A binder at this site on a RidA family protein from Pseudomonadota faces a mixed chemical problem. Nonpolar side chains from strands and a helix lie among acidic, basic and neutral polar groups, so covering the greasy surface also means accommodating charges that would otherwise be solvated by water. The binder is a nanobody (VHH) of 119 residues, numbered sequentially along its chain, as is the target. All structures and binding effects described here are computed predictions, and none has been measured.

Target sequence: MHIERFEVVKRRAEMALHGNTVYIGGQVADDPSGDIQDQTRQILENIDRLLQSVGSDRGQVLSVRILLAHREDYAGLNQVWDQWFPEGRAPTRACSLAELIDPRWRVEMIVVAARPQ

Starting nanobody: QVQLQESGGGLVQAGGSLRLSCAASGTIESYSMEGWYRQAPGKQREWVAGISSSGSTLYADFVKGRFTISRDNAKNTVFLQMNSLKPEDTAVYYCNRYSFSRRRSEFPWGKGTQVTVSS

Predicted complex (target, then binder):
Amino acid sequence: MHIERFEVVKRRAEMALHGNTVYIGGQVADDPSGDIQDQTRQILENIDRLLQSVGSDRGQVLSVRILLAHREDYAGLNQVWDQWFPEGRAPTRACSLAELIDPRWRVEMIVVAARPQ
Amino acid sequence: QVQLQESGGGLVQAGGSLRLSCAASGTIESYSMEGWYRQAPGKQREWVAGISSSGSTLYADFVKGRFTISRDNAKNTVFLQMNSLKPEDTAVYYCNRYSFSRRRSEFPWGKGTQVTVSS
Repeated sequence: MHIERFEVVKRRAEMALHGNTVYIGGQVADDPSGDIQDQTRQILENIDRLLQSVGSDRGQVLSVRILLAHREDYAGLNQVWDQWFPEGRAPTRACSLAELIDPRWRVEMIVVAARPQ
Repeated sequence: QVQLQESGGGLVQAGGSLRLSCAASGTIESYSMEGWYRQAPGKQREWVAGISSSGSTLYADFVKGRFTISRDNAKNTVFLQMNSLKPEDTAVYYCNRYSFSRRRSEFPWGKGTQVTVSS
């Protein structure tokens, strides 16, 4: 199967496609000045935009690994998360504490999704 | 500010061809993907084809082999060559751009261009 890579720089690509599978690079809020809810919303909206550009959508997300900077942010993360996915289409999920590279980032998401044939 | 304008639609008999154009005007913003979408009456807008900034092309299954997306960088214009048109291709066709940049707004949708395929 052919691999397509998008926005390739020396260190990384922003997105890769292999067949009907979409791999999205780690997503953090563009403006990390807000609370966990604001940062989570920015990330999920950006994932939506990336998916739409290749004919996918949020109902086709397969898996999300969540790196959370502060344990106390778990409830606020879930407040936004729980309203985001269509009923019955939540992806597989892992959420772990991690020290993120920029201390302003409260959350980072690593996403794998499907796209229609 | 960039504005996208679709053109090239019209009435054509089944089996015929049309070439759609998407011209951008104004200040060019960086983008990662340009795409064509269509919306038939009473249906949701659906993705048809995309072309990346590096020239890679992607197609929805329902148009593979019939439609070809291309870009003329000198004219900042994206084309959709539509061959072997079927009545079910009847729709308003829209183009749009997406940026993987974290700070870019999405472009507003244009008026589109009507494609009507008669049996």

Each round makes one or more substitutions in the running best, initially the starting nanobody, and compares the variant with it.

## Round 1: S52I

S52I scores far below the running best. The binder's S52, in CDR2, rests against target F6, whereas the isoleucine variant cannot be placed reliably on the target. A nonpolar side chain might seem a natural partner for phenylalanine, but there may be too little room here for a larger, branched one.

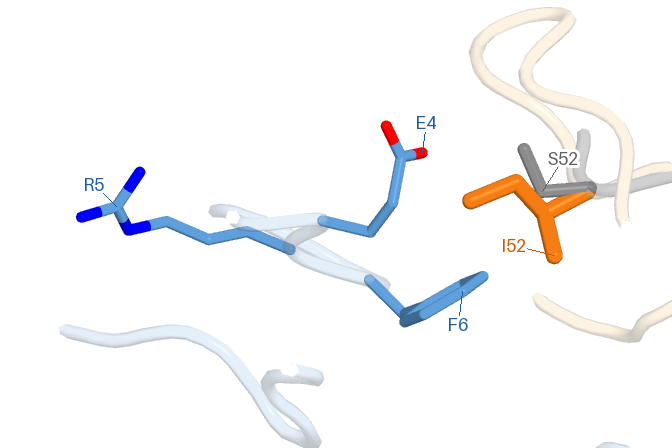
S52I is overlaid on the earlier pose near target E4, R5 and F6, with the old side chain gray, the new one orange and target residues blue. Throughout, dashed lines are the polar contacts of just the one model drawn; some don't hold up in repeat predictions, and the text doesn't count them.

## Round 2: M33P

With M33P, the design falls far below the running best. M33 in CDR1 lies against target F6 and S53, and the variant has no dependable binding geometry. Proline removes the backbone NH and restricts the chain, which may distort the end of this loop.

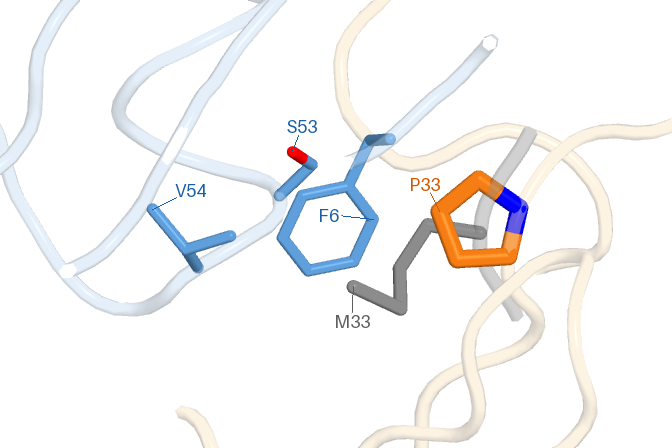
M33P is overlaid on the earlier pose beside target F6, S53 and V54.

## Round 3: F100W, R102E, E106V

These CDR3 substitutions together score far below the running best. Binder F100 had covered target F6, E7, E14, M15 and L50, R102 had hydrogen-bonded to the backbone of target G26, and E106 had met target R49. The variant's placement is uncertain. The larger ring, the reversed charge and the lost carboxylate could each contribute.

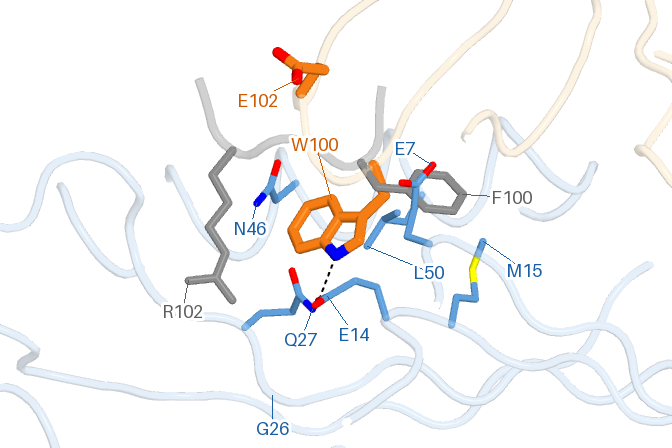
F100W and R102E are shown with target residues including E7, E14, M15, G26 and L50.

## Round 4: F107Y

F107Y scores about level with the running best and is not kept. Neither aromatic residue at this CDR3 position makes lasting contact with the target, so the added hydroxyl presumably has nothing there to engage.

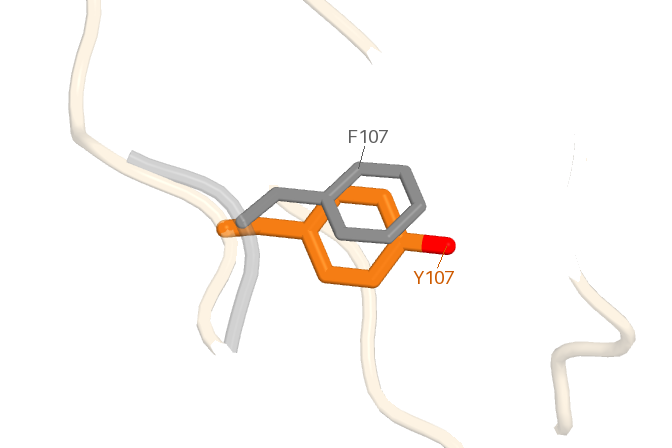
F107Y is shown with no target residue close enough to be drawn.

## Round 5: E29F, M33I, R102P

The variant carrying E29F, M33I and R102P scores far below the running best, and its orientation on the target is unresolved. Binder E29 in CDR1 had no steady partner, while M33 touched target F6 and S53 and R102 bonded to the target G26 backbone. With CDR1 and CDR3 altered at once, the loss cannot be assigned to any one substitution.

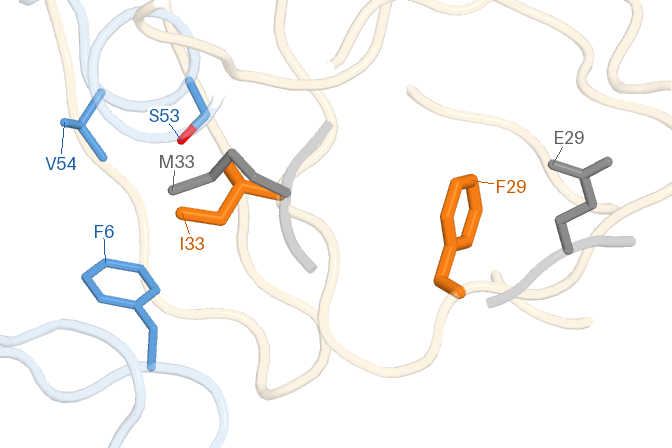
M33I and E29F are overlaid on the earlier pose, with target F6, S53 and V54.

## Round 6: Y59R

Y59R leaves the design scoring much the same as the running best, and tyrosine stays. Both side chains at this CDR2 position only graze target R115. The contact is probably too marginal for the added positive charge to matter.

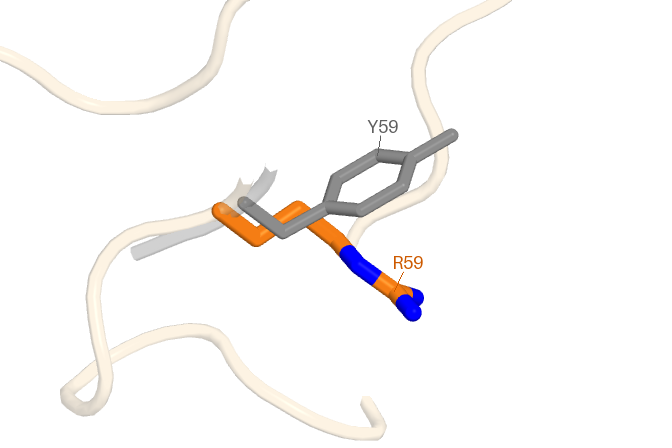
Y59R is shown without target residues, none being near enough to draw.

## Round 7: M33Q, Y59E, Y98N

Combining M33Q, Y59E and Y98N puts the design far below the running best. Binder M33 had contacted target F6 and S53, Y59 had skirted target R115, and Y98 in CDR3 had lain along the target helix at R49 and S53. No trustworthy complex emerges for the variant. Replacing methionine and an aromatic ring with polar amides plausibly weakens the packing, although the effects are not separated.

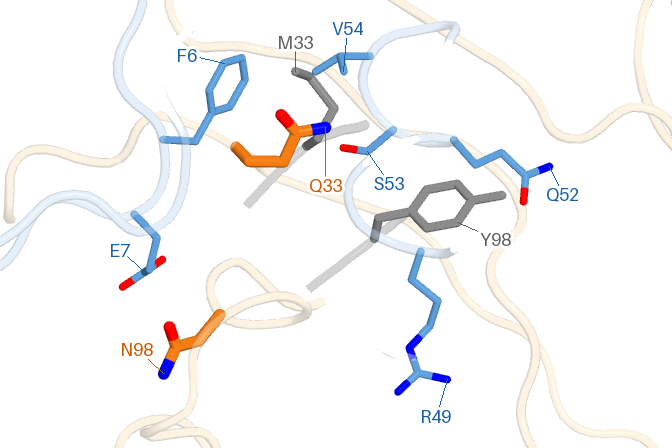
M33Q and Y98N appear with target residues including F6, R49 and S53.

## Round 8: R102F

On its own, R102F scores far below the running best. The phenyl ring cannot reproduce the arginine's hydrogen bond to the target G26 backbone, and the variant has no well-defined placement. In this version of CDR3, losing that bond or adding nonpolar bulk may unsettle the loop.

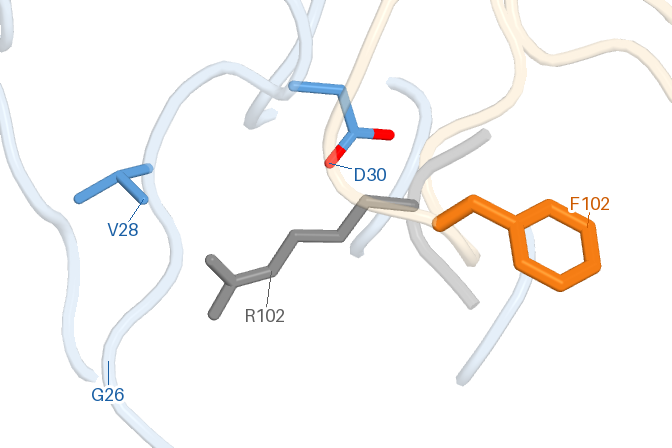
R102F is shown near target G26, V28 and D30.

## Round 9: S32R, S56Y, F100L, R102K

This set scores far below the running best and yields no reliable arrangement of the two proteins. Binder S32 in CDR1 and S56 in CDR2 had hydrogen-bonded to target E7 and E4, respectively, and both give way to much larger residues. Leucine offers less surface than F100 to the patch around target M15 and L50, and lysine keeps the charge of R102 but alters its hydrogen-bonding geometry. Any of these could be responsible.

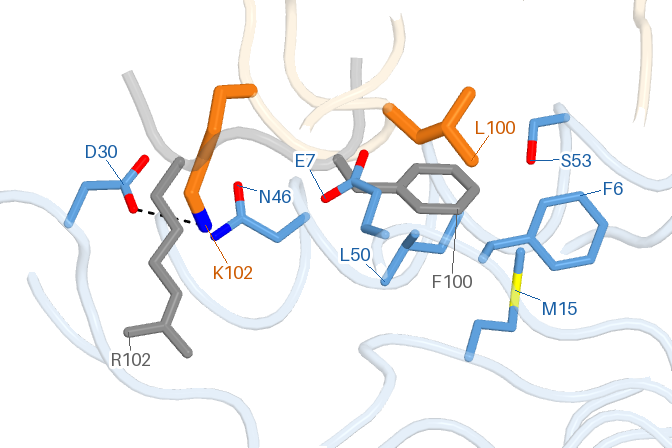
F100L and R102K are shown with target residues including F6, M15, D30 and L50.

## Round 10: R102G

R102G scores below the running best, plainly but less severely than R102F. Glycine also gives up the side-chain bond to target G26, and the pose is again uncertain. The milder loss suggests that this loop tolerates removal of the side chain better than a bulky ring in its place.

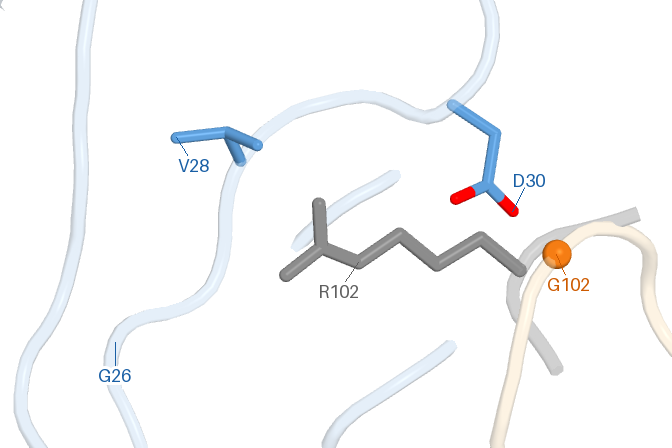
R102G is overlaid on the earlier pose near target G26, V28 and D30.

## Round 11: Y31R, T57A, R102P, E106Q

Together, Y31R, T57A, R102P and E106Q score above the running best, and all are carried forward. In CDR1, Y31 had only brushed target E7. R31 hydrogen-bonds to the E7 backbone, lies against target E7, V9 and E14, and forms a salt bridge with E14, although it also approaches the like charge of target R12. Binder Q106 keeps the contact with target R49 and adds a hydrogen bond to target Q52. Position 57 in CDR2 has no steady target contact before or after, and P102 has none either.

Elsewhere, binder S32 trades its side-chain contacts with target E7 for a backbone hydrogen bond, M33 reaches target M15, framework Y37 meets target Q52, and Y98 leaves target S53. Pairing arginine with the acidic patch is a plausible source of the gain, but it is not tested alone. R102P also appeared in round 5, so the outcome depends on the accompanying substitutions, and the bond to target G26 is dispensable in this setting.

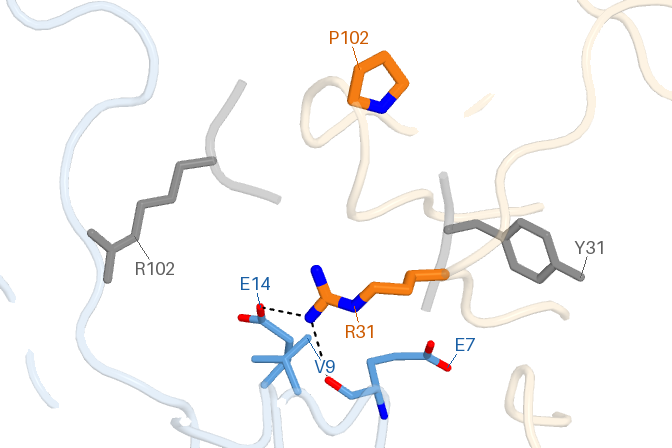
Y31R and R102P are shown with target E7, V9 and E14, the old binder laid onto the new pose.

## Round 12: S52Y, S56I, L58W, Y98S

These substitutions leave the variant far below the new running best, with no credible pose. In CDR2, S52 had touched target F6, S56 had bonded to target E4, and L58 had nestled against target F6, L17 and V54. Binder Y98 had bonded to target N46 while lying over R49 and L50. Large rings at 52 and 58 may crowd F6, echoing round 1, while serine at 98 is probably too short to cover the helix.

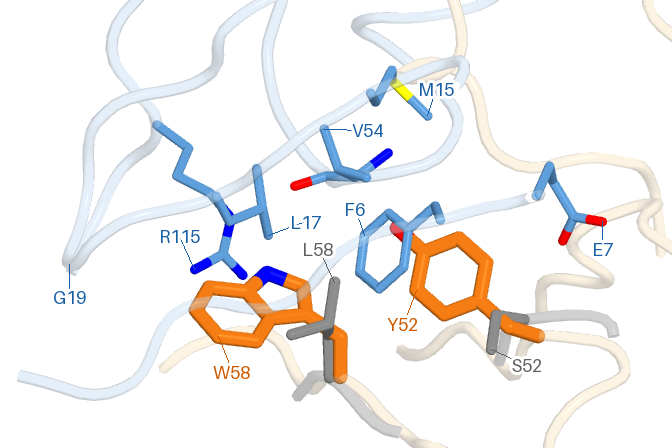
S52Y and L58W are overlaid on the earlier pose among target residues including F6, L17 and V54.

## Round 13: S32N, G50Q, Y59Q, F100K

The design with S32N, G50Q, Y59Q and F100K scores far below the running best and cannot be positioned with confidence. Binder S32 had bonded through its backbone to target E7, G50 in CDR2 had no steady contact, and Y59 was peripheral. F100 had contacted target E7, E14 and L50. Lysine might complement those glutamates, but it lacks a broad nonpolar face for L50, which is one possible explanation among several.

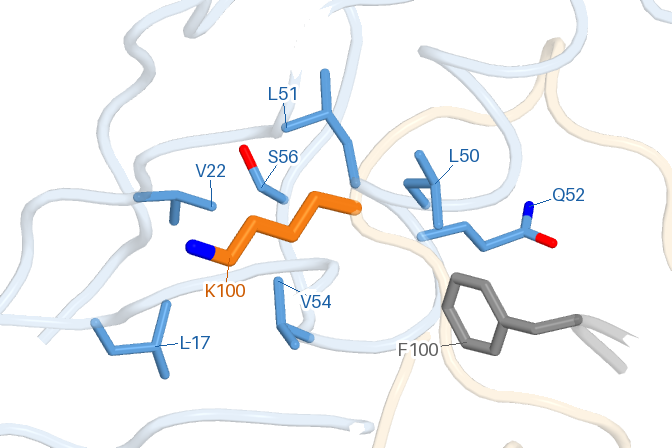
F100K is overlaid on the earlier pose, with target residues including L17, L50 and V54.

## Round 14: M33I, S56T, F107S

M33I, S56T and F107S lift the design above the running best and are retained. Binder I33 keeps the contacts with target F6 and S53 but gives up M15. T56 rests against target E4 where serine had hydrogen-bonded, and position 107 still has no steady partner. Binder R104 in CDR3 gains contact with target N46.

These changes do not clearly explain the gain. They do show that isoleucine is acceptable at 33 in this background, despite its presence in round 5.

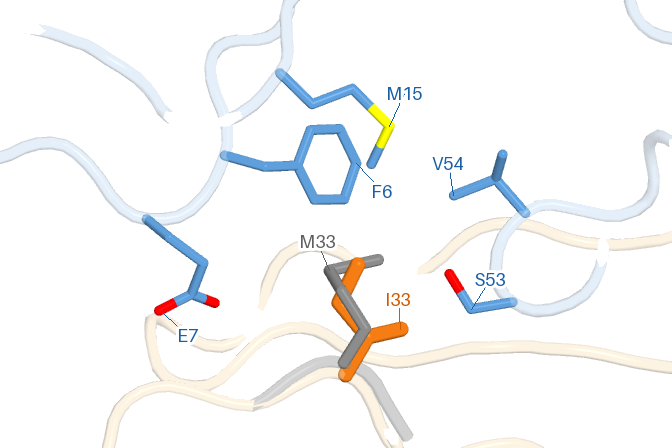
M33I is shown with target F6, E7, M15, S53 and V54.

## Round 15: R103P

R103P scores far above the running best and takes its place. R103 in CDR3 had no persistent target contact, and the proline only grazes target D30, so the benefit is probably indirect. The backbone of neighbouring R104 now hydrogen-bonds to target D30, and binder Y98 regains target S53. Binder R31 gains a salt bridge with target E7 and keeps the one with E14, while losing its bond to the E7 backbone and its packing against V9 and E14.

Consecutive prolines at 102 and 103 may stiffen CDR3 in a shape that presents R104 to the target. Removing an unpaired positive charge could also help.

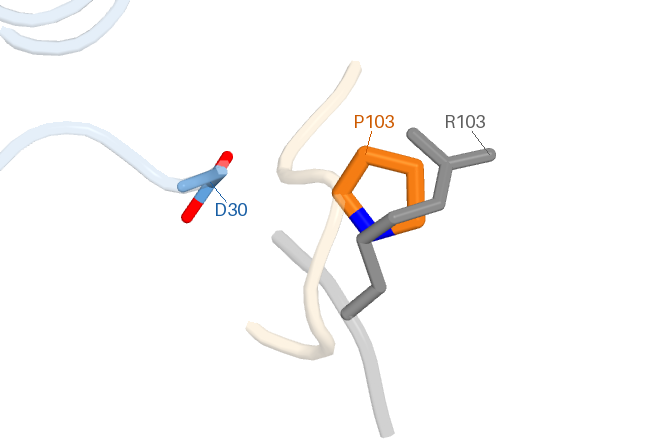
R103P is shown beside target D30.

## Round 16: S30D

S30D scores roughly even with the running best and is not adopted. Serine and aspartate at this CDR1 position both make only glancing contact with target E7, apparently too little for charge repulsion to matter.

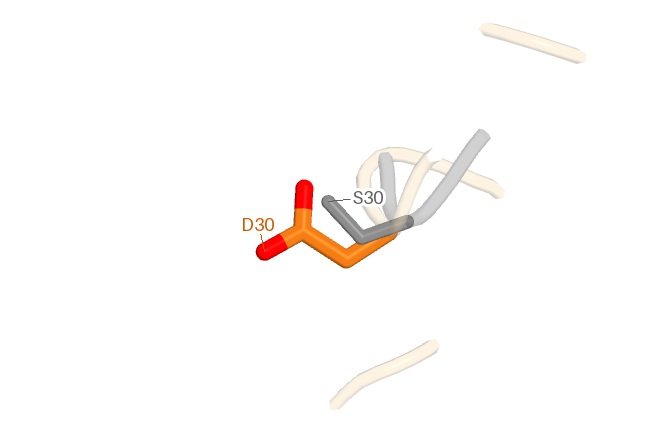
S30D is shown with no target residue within drawing range.

## Round 17: R31L, I33V, Y98F

With R31L, I33V and Y98F, the variant scores far below the running best. Binder L31 still touches target E7 but cannot form the salt bridges with E7 and E14. V33 keeps target F6 and S53 and adds E7. Without its hydroxyl, F98 loses the hydrogen bond to target N46 and the packing against N46, L50 and S53, retaining only R49.

Framework W47 also loses its bond to the target S53 backbone. New contacts from the binder's S53 backbone to target E7 and from T56 to target F6 do not compensate. The lost polar interactions at 31 and 98 are the likeliest cause, though neither is isolated.

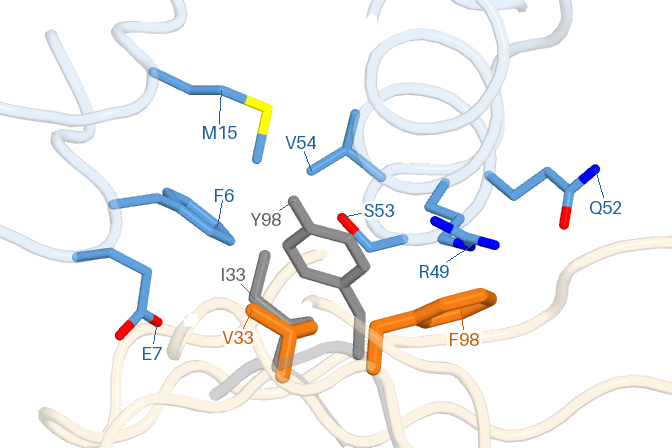
Y98F and I33V are shown with target residues including F6, E7, R49 and S53.

## Round 18: S32R, S53N, F100R, R104S

This combination scores far below the running best, and its binding mode is undetermined. Binder S32 had lightly touched target E7, binder S53 in CDR2 had hydrogen-bonded to it, and F100 had contacted target E7, E14 and L50. R104 had formed a salt bridge with target D30, hydrogen bonds to target Q27 and the V28 backbone, and bonds from its own backbone to target D30 and R49, while lying against N46. Serine cannot span that network, and arginine at 100 would bring charge close to L50. Both are plausible liabilities.

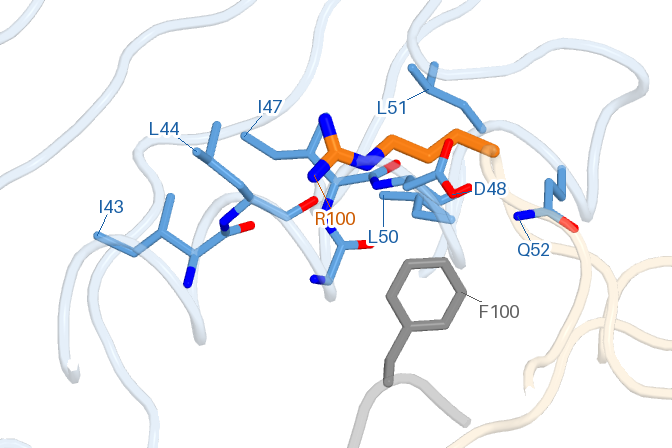
F100R is overlaid on the earlier pose near target residues including N46, I47 and L50.

## The resulting design

The overall best is the design from round 15, which carries Y31R, M33I, S56T, T57A, R102P, R103P, E106Q and F107S. It scores far above the starting nanobody, and its interface is predicted with confidence.

Final sequence: QVQLQESGGGLVQAGGSLRLSCAASGTIESRSIEGWYRQAPGKQREWVAGISSSGTALYADFVKGRFTISRDNAKNTVFLQMNSLKPEDTAVYYCNRYSFSPPRSQSPWGKGTQVTVSS

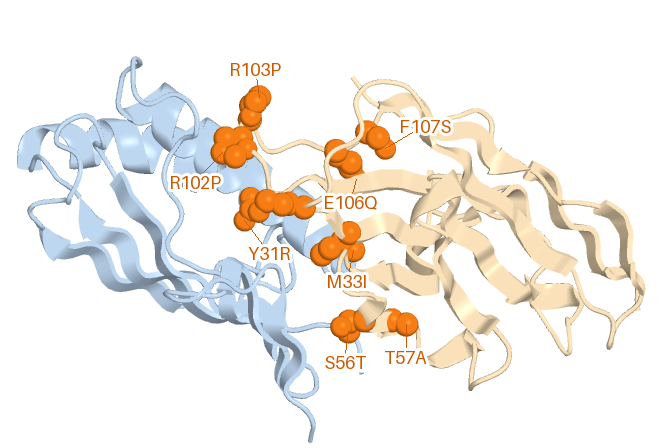
The whole final complex is shown with the target pale blue, the binder pale orange and the side chains that differ from the start as orange spheres.

## What the target asks of a binder

The predictions favor nonpolar packing bordered by matched polar groups. Target F6 is covered by binder I33, a small S52 and L58, which also reaches target L17 and V54. Binder F100 supplies an aromatic face to target E7, E14 and L50. Y98 lies along the helix and bonds to target N46, with Q106 against target R49 and framework Y37 and W47 bonding to the backbone of target Q52 and S53.

Around this core, the predictions favor arginine at 31 for target E7 and E14, serine at 53 for target E7, and arginine at 104 for target Q27, V28 and D30, preceded by prolines at 102 and 103. The proline at 103 is the only improvement traced to a single substitution, so the other preferences rest largely on modelled contacts and combined changes.

The predictions disfavor extra bulk at 52, proline at 33, and phenylalanine or glycine at 102 in the starting loop. Every variant that replaces Y98 or F100, or removes R31 or R104, scores far lower, though always alongside other substitutions. The single changes tried at 30, 59 and 107, which have little or no target contact, make little difference to predicted binding.